Designing a minibinder against a bacterial VRR-NUC domain-containing protein

The target, a VRR-NUC domain-containing protein or possibly one domain of it: MKSKKVPEKDITRSIRAYLTLRKVFHWKVFQTLGSTPGISDILGILPCRCECGRRYGRMLAIEVKTARGRLSEAQENFLRNAEEAGAVAVVARGVTDLIERGI

The starting binder: NDKAFDQFIDEIKAVARELKAMKSLSFAERERIMERRIPSMSKKYKKKGASDSRIDLGVLVLKAGFAQ

Folding the sequences together gives this model.
Amino acid sequence: MKSKKVPEKDITRSIRAYLTLRKVFHWKVFQTLGSTPGISDILGILPCRCECGRRYGRMLAIEVKTARGRLSEAQENFLRNAEEAGAVAVVARGVTDLIERGI
Amino acid sequence: NDKAFDQFIDEIKAVARELKAMKSLSFAERERIMERRIPSMSKKYKKKGASDSRIDLGVLVLKAGFAQ
Repeated sequence: MKSKKVPEKDITRSIRAYLTLRKVFHWKVFQTLGSTPGISDILGILPCRCECGRRYGRMLAIEVKTARGRLSEAQENFLRNAEEAGAVAVVARGVTDLIERGI
Repeated sequence: NDKAFDQFIDEIKAVARELKAMKSLSFAERERIMERRIPSMSKKYKKKGASDSRIDLGVLVLKAGFAQ
């Protein structure tokens, strides 16, 4: 990437396209009345298997940021709470960040 | 131009499906086909108004999805 600053909406679009190619069930979150403060931009379910071979899903939470974007306290808390509960919580500034997390 | 980027992403998905369907070809053979398609797609969608950064994002999506 050598040209212009990439807006967050473009990063989000690329991430969702990547997740679709990987067949990861996901959706965008529109914050509404009753939304948890700091809820991530993209939520999803990662397919997993336990050692016994049984299938289960792990929550995926992706907070999308531009290259210079900073997390709010609410966003940090949401990601931390999700990770502590067993979810895969990620801050993504591009598709590469997902790849580095094994997604 | 959002429409050009949307169309590019749609073609990226279609190319990914085509490559996956080439079951008789090796990974390396499919990779070469993918690499040949990228310049022509990039030129097409730049001409339609997709910015350089948007083209770079879409190419990354295709390459990353192919490698995974």

However believable they look, the structures and binding effects described here are computed, not measured.

1. R54->M is expected to reduce affinity sharply. In the parent sequence, R54 on the binder's third helix forms a salt bridge with target D10, though it also sits near the like charge of target K9. The mutant cannot be placed reliably on the target. Methionine keeps much of the length but offers a carboxylate no hydrogen bond, so the likely problem is that target D10 loses a polar partner.

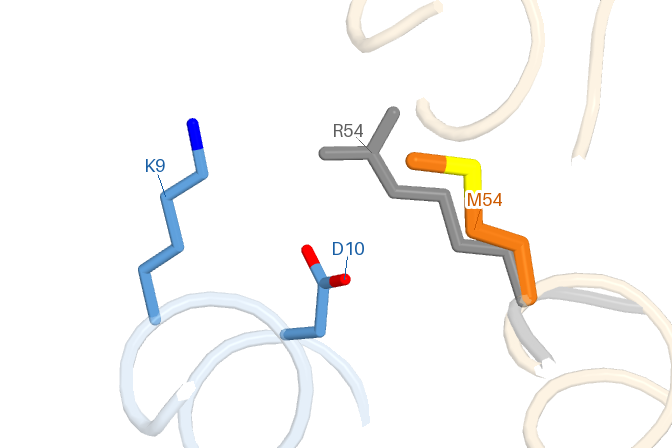
R54->M on the parent's pose near target K9 and D10, with the old side chain gray, the new one orange and target residues blue. Dashes in these pictures mark polar contacts in a single prediction; the description keeps to bonds found in a majority of the models.

2. With D56->V, predicted binding is much weaker. Binder D56, also on the third helix, rests against M1 at the very start of the target, and the mutant finds no dependable binding position. That peripheral contact hardly explains so large a loss. Valine's branched side chain is a mediocre fit for helices, so the cost may lie within the binder itself.

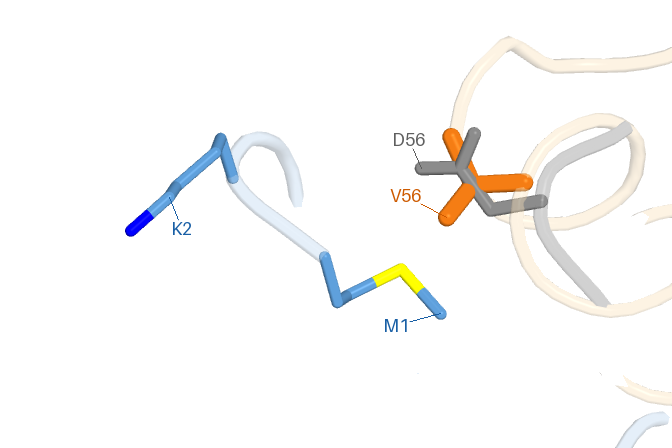
D56->V on the parent's pose, beside target M1 and K2.

3. I12->T comes out far behind in the prediction. I12, on the binder's first helix, only grazes target L21, yet with threonine the arrangement of the complex becomes uncertain. The isoleucine may matter mainly for holding the binder's helices together, a job a smaller, more polar residue would do poorly.

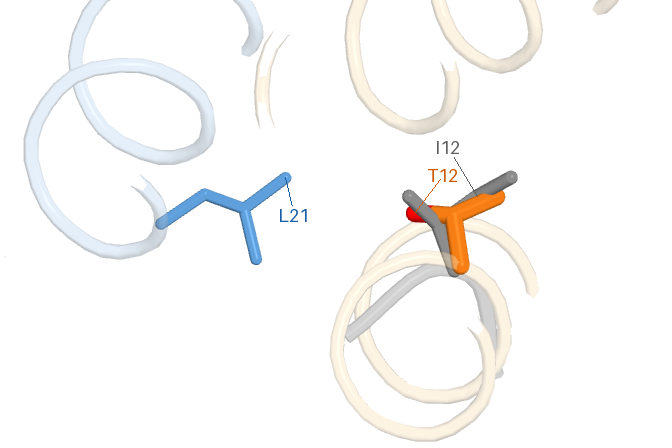
I12->T on the parent's pose, near target L21.

4. For S53->Y, predicted binding is far weaker. Binder S53, on the third helix, brushes target M1, S3 and V6. Tyrosine settles against V6, and binder D6 gains a backbone hydrogen bond with target R13. Meanwhile the first helix loses contacts: binder F5 with target R13, binder I9 with target A17, and binder K13 with target L21. The ring seems to gain its contact at the edge by disturbing the central packing.

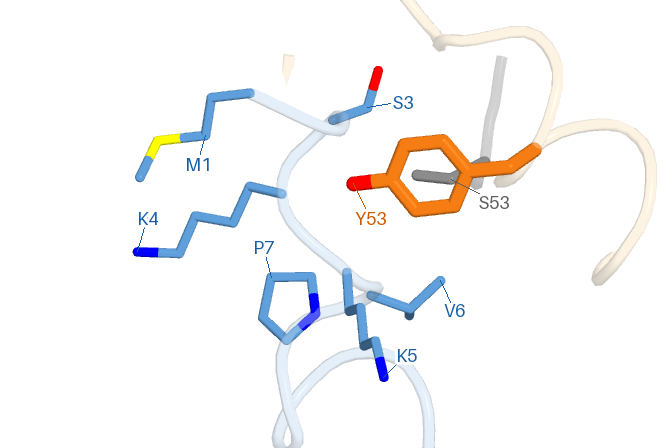
S53->Y beside target M1, S3 and the stretch from K4 to P7.

5. D6->H is expected to reduce affinity greatly. Binder D6, on the first helix, makes a salt bridge with target R13, and the histidine mutant has no well-defined placement. A mostly neutral imidazole cannot match a carboxylate's attraction to arginine, which suggests that this charge pair helps locate the helix.

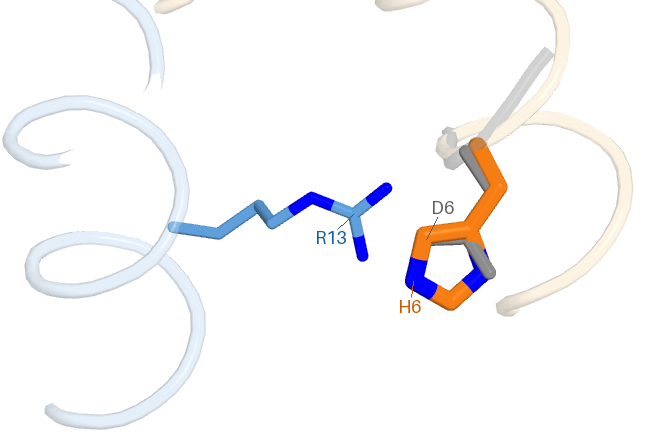
D6->H on the parent's pose, facing target R13.

6. I9->V falls well behind the parent sequence in the prediction. Binder I9, on the first helix, lies against target A17, and with valine the model no longer settles on a trustworthy complex. Only one carbon is removed, but alanine offers a very low surface, so the binder probably has to supply the reach.

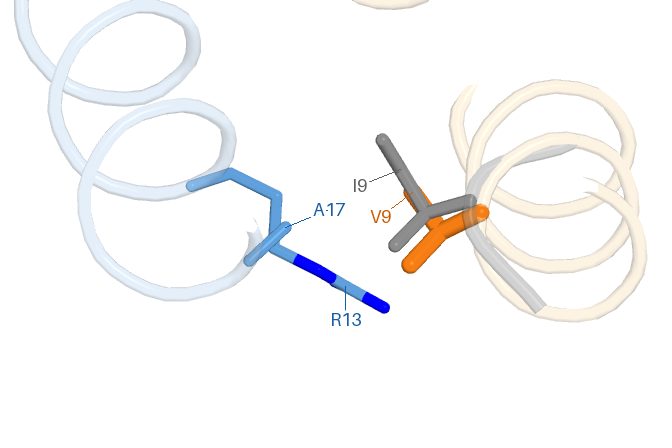
I9->V on the parent's pose, near target R13 and A17.

7. With F5->N, predicted binding is again much weaker. The ring of binder F5, early in the first helix, lies across target D10 and R13, and the mutant's position is left unresolved. Although both target residues are charged, their carbon stems and the flat guanidinium group can support an aromatic ring. A small amide presumably covers too little of that surface.

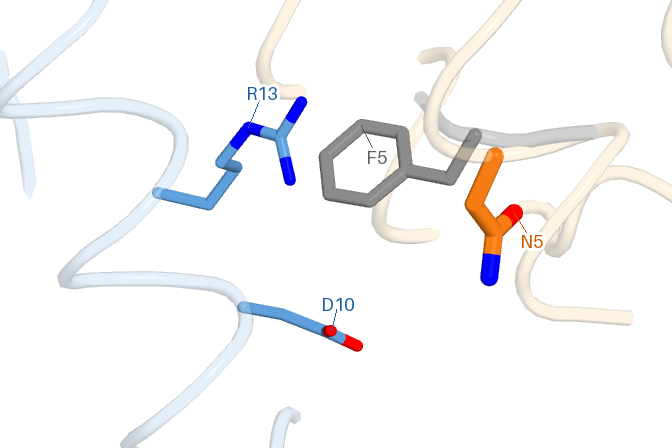
F5->N on the parent's pose, against target D10 and R13.

8. K13->I is expected to enhance affinity greatly. Binder K13, on the first helix, lies over target A17, T20 and L21. Isoleucine gives up T20 but keeps A17 and L21, a nonpolar patch that plausibly suits a compact hydrocarbon better than a flexible, charged lysine. Elsewhere, binder K20 no longer sits close to the like-charged target K23, which may also help, while binder V61 loses its contact with target Y18. This mutant becomes the parent sequence.

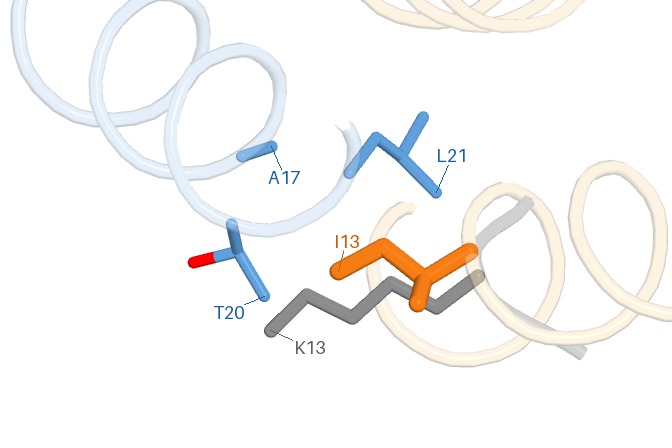
K13->I over target A17, T20 and L21.

9. L60->E comes out far behind in the prediction. Binder L60, on the third helix, makes a hydrophobic contact with target V95, and the glutamate mutant cannot be positioned with any certainty. A carboxylate pressed against valine would shed water without gaining a partner, which is the likely penalty.

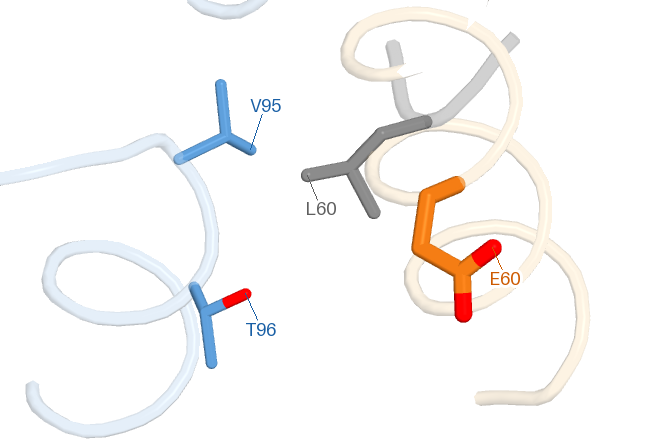
L60->E on the parent's pose, near target V95 and T96.

10. G65->V leaves predicted binding about the same. Binder G65, late in the third helix, lightly touches target Y18 and L21. The valine contacts target V95 instead, with the binder sitting differently on the target. This is therefore an alternative arrangement with no evident advantage, and glycine stays.

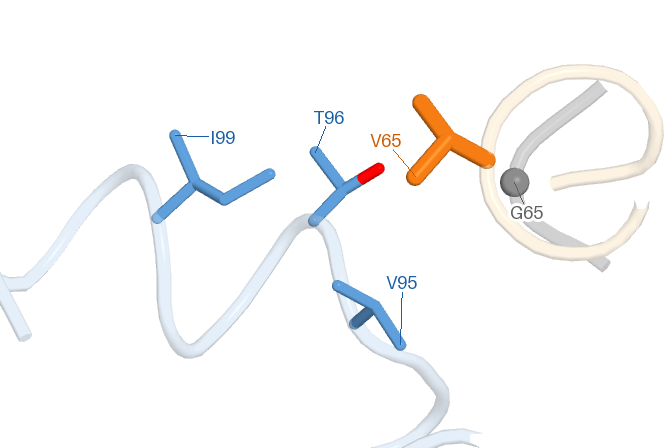
G65->V near target V95, T96 and I99, with the parent laid onto the mutant's pose.

11. S53->G is expected to reduce affinity severely. Binder S53 now only skims target V6, while glycine makes no consistent contact and the binder shifts position. Losing so faint a contact does not account for the result, though glycine may loosen the third helix. With tyrosine also faring badly, the site seems to suit a small side chain, with neither extra bulk nor extra backbone freedom.

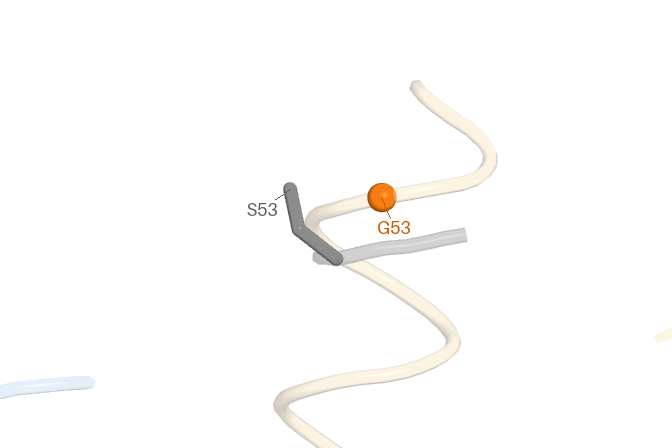
S53->G, with the parent laid onto the mutant's pose and no target residue close enough to show.

12. R17->E comes out roughly level in the prediction. Binder R17, on the first helix, has only glancing contact with target T20 and L21, whereas glutamate forms a salt bridge with target K23. Binder R54 also picks up target P7. Against that, binder D2 and D6 come close to the like-charged target D10, binder I9 loses target A17, and binder L57 loses target D10. The gains and losses appear to cancel, and the mutation is not kept.

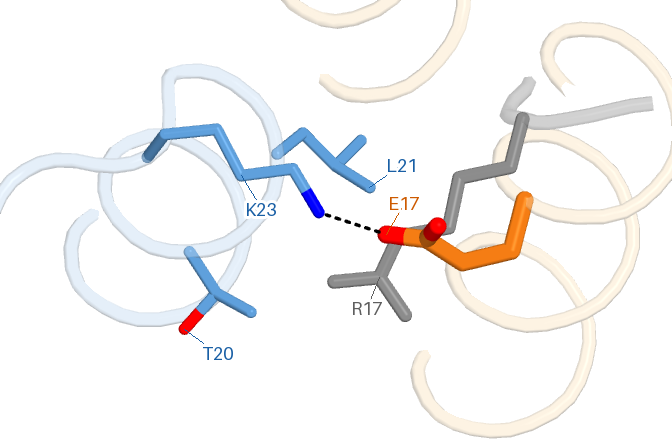
R17->E beside target T20, L21 and K23.

13. For D6->N, predicted binding is far weaker. Asparagine is nearly the shape of binder D6 and can still form hydrogen bonds, but it cannot make the salt bridge to target R13, and no reliable complex emerges. Taken with the histidine mutant, this points to the negative charge as the property that matters.

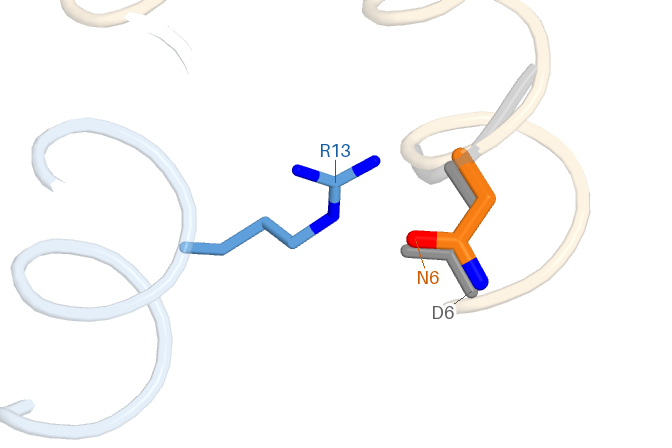
D6->N on the parent's pose, facing target R13.

14. V61->F is expected to reduce affinity by a wide margin. Binder V61, on the third helix, fits against target S14 and A17, and the phenylalanine mutant has no convincing placement. Those small target residues let the helices approach closely, so a large ring probably has no room between them.

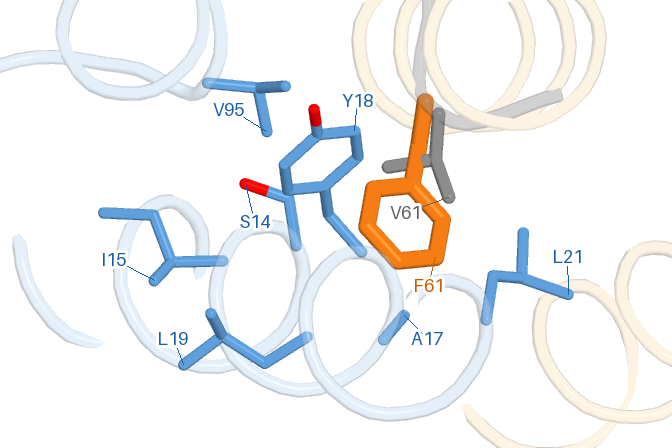
V61->F on the parent's pose, among target S14, I15, A17, Y18, L19, L21 and V95.

15. With R54->Q, predicted binding is clearly stronger. Glutamine replaces the binder's salt bridge to target D10 with a hydrogen bond and still lies against that residue. It also removes the positive charge next to target K9, although binder D2 now sits near the like-charged target D10. Methionine removed that positive charge too and fared badly, albeit in the earlier parent. The inference is that this site needs a hydrogen-bond donor and does best with a neutral one. This mutant, which retains I13, becomes the parent sequence.

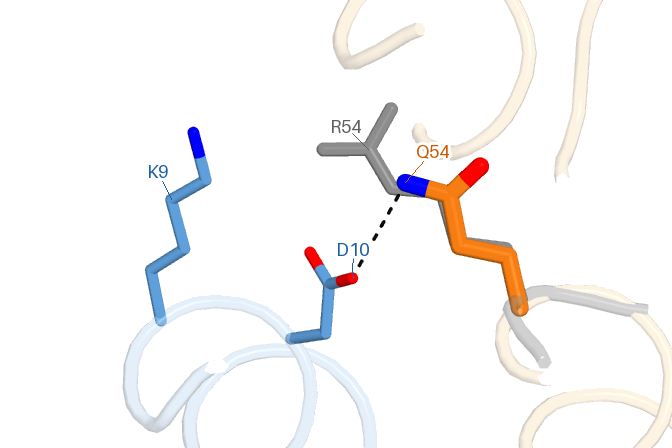
R54->Q beside target K9 and D10.

16. D6->H, now made in the new parent sequence, comes out far behind in the prediction. Without the aspartate that pairs with target R13, the binder's placement is once more uncertain. The two retained mutations apparently cannot make up for that salt bridge.

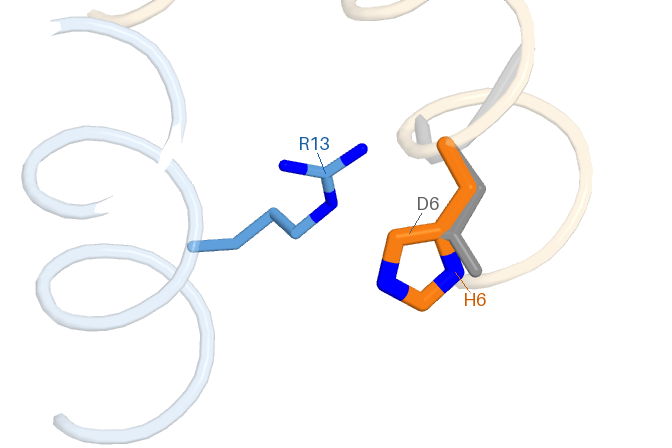
D6->H on the current parent's pose, near target R13.

17. Q68->N is expected to leave affinity essentially unchanged. Q68, the binder's last residue, lies beyond the third helix against target Y18 and R22. The shorter asparagine loses Y18 but stays against R22 and gains a backbone hydrogen bond with it. This looks like an even exchange at a forgiving chain end, and glutamine is kept.

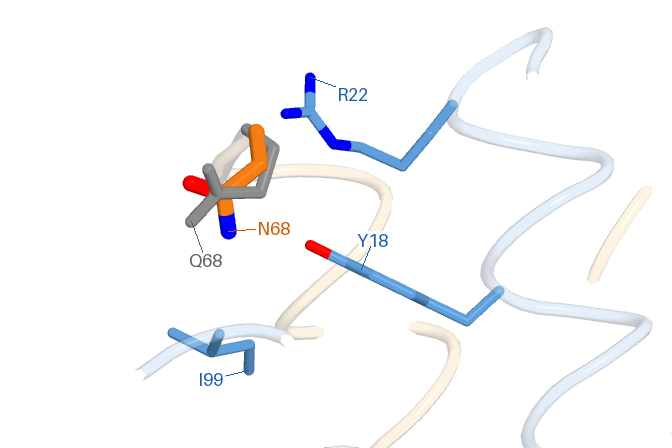
Q68->N near target Y18, R22 and I99.

18. For I9->V in the current parent sequence, predicted binding is plainly weaker. Binder I9 now lies against both target R13 and A17, while valine only just reaches A17. Binder V61 regains target Y18, evidently without making up the difference. The loss is milder than in the starting sequence, and this time the modelled contacts support the idea that valine is too short.

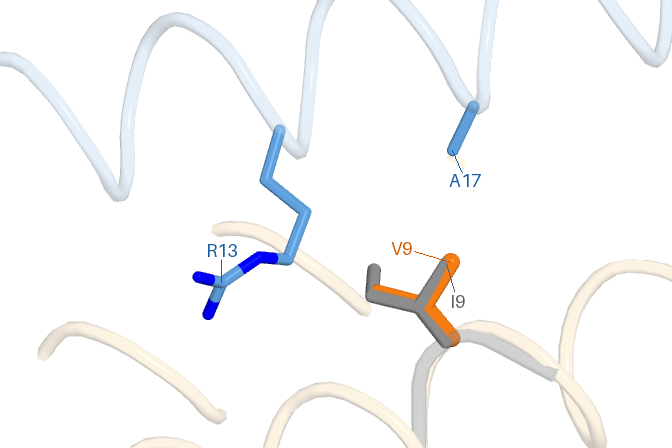
I9->V beside target R13 and A17.

19. F5->L ends up far behind in the prediction. Binder F5 covers target D10 and R13, but the leucine turns up against target L21, further along the target helix, with the binder in a different position. Since asparagine also fared badly, neither a small polar group nor plain hydrophobicity seems sufficient. The broad, flat ring probably helps set the binder's register.

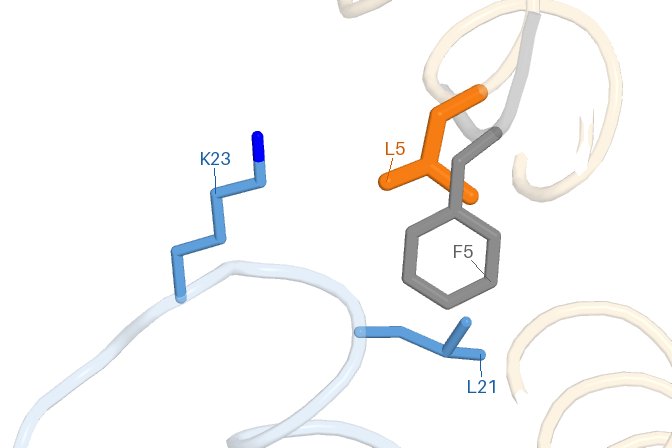
F5->L near target L21 and K23, with the parent laid onto the mutant's pose.

The best design carries K13->I and R54->Q. Its predicted binding is much stronger than that of the starting binder, and its interface is modelled with confidence.

The final binder: NDKAFDQFIDEIIAVARELKAMKSLSFAERERIMERRIPSMSKKYKKKGASDSQIDLGVLVLKAGFAQ

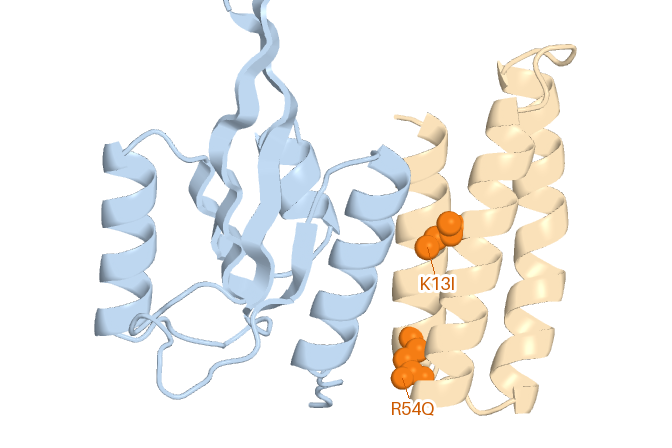
The final complex, with the target pale blue, the binder pale orange and the side chains that differ from the start as orange spheres.

The predictions favor a binder that lays its first and third helices along the target helix running from K9 to R22, matching a charged end and a more hydrophobic one. At the charged end, target R13 wants a carboxylate at binder position 6, and in the final model it also pairs with binder D10. An aromatic ring at binder position 5 covers target D10 and R13, while binder D2 pairs with target K9. Target D10 is best served by a neutral hydrogen-bond donor, glutamine, at binder position 54.

Further along, target S14, A17 and L21 call for nonpolar side chains of the proper size: isoleucine at binder positions 9 and 13 and a compact valine at 61, supported by binder L57 and A16. Binder A64 and Q68 finish the interface at target Y18 and R22. The predictions also favor keeping binder I12, S53, D56 and L60, although none is a prominent contact in the final model.

The changes to avoid are neutralizing binder position 6, removing the ring at 5, shortening 9, enlarging 61, putting a charge at 60 and leaving target D10 without a polar partner. New contacts at the margins, with target V6 or K23, bring no predicted gain when the central packing loosens along with them.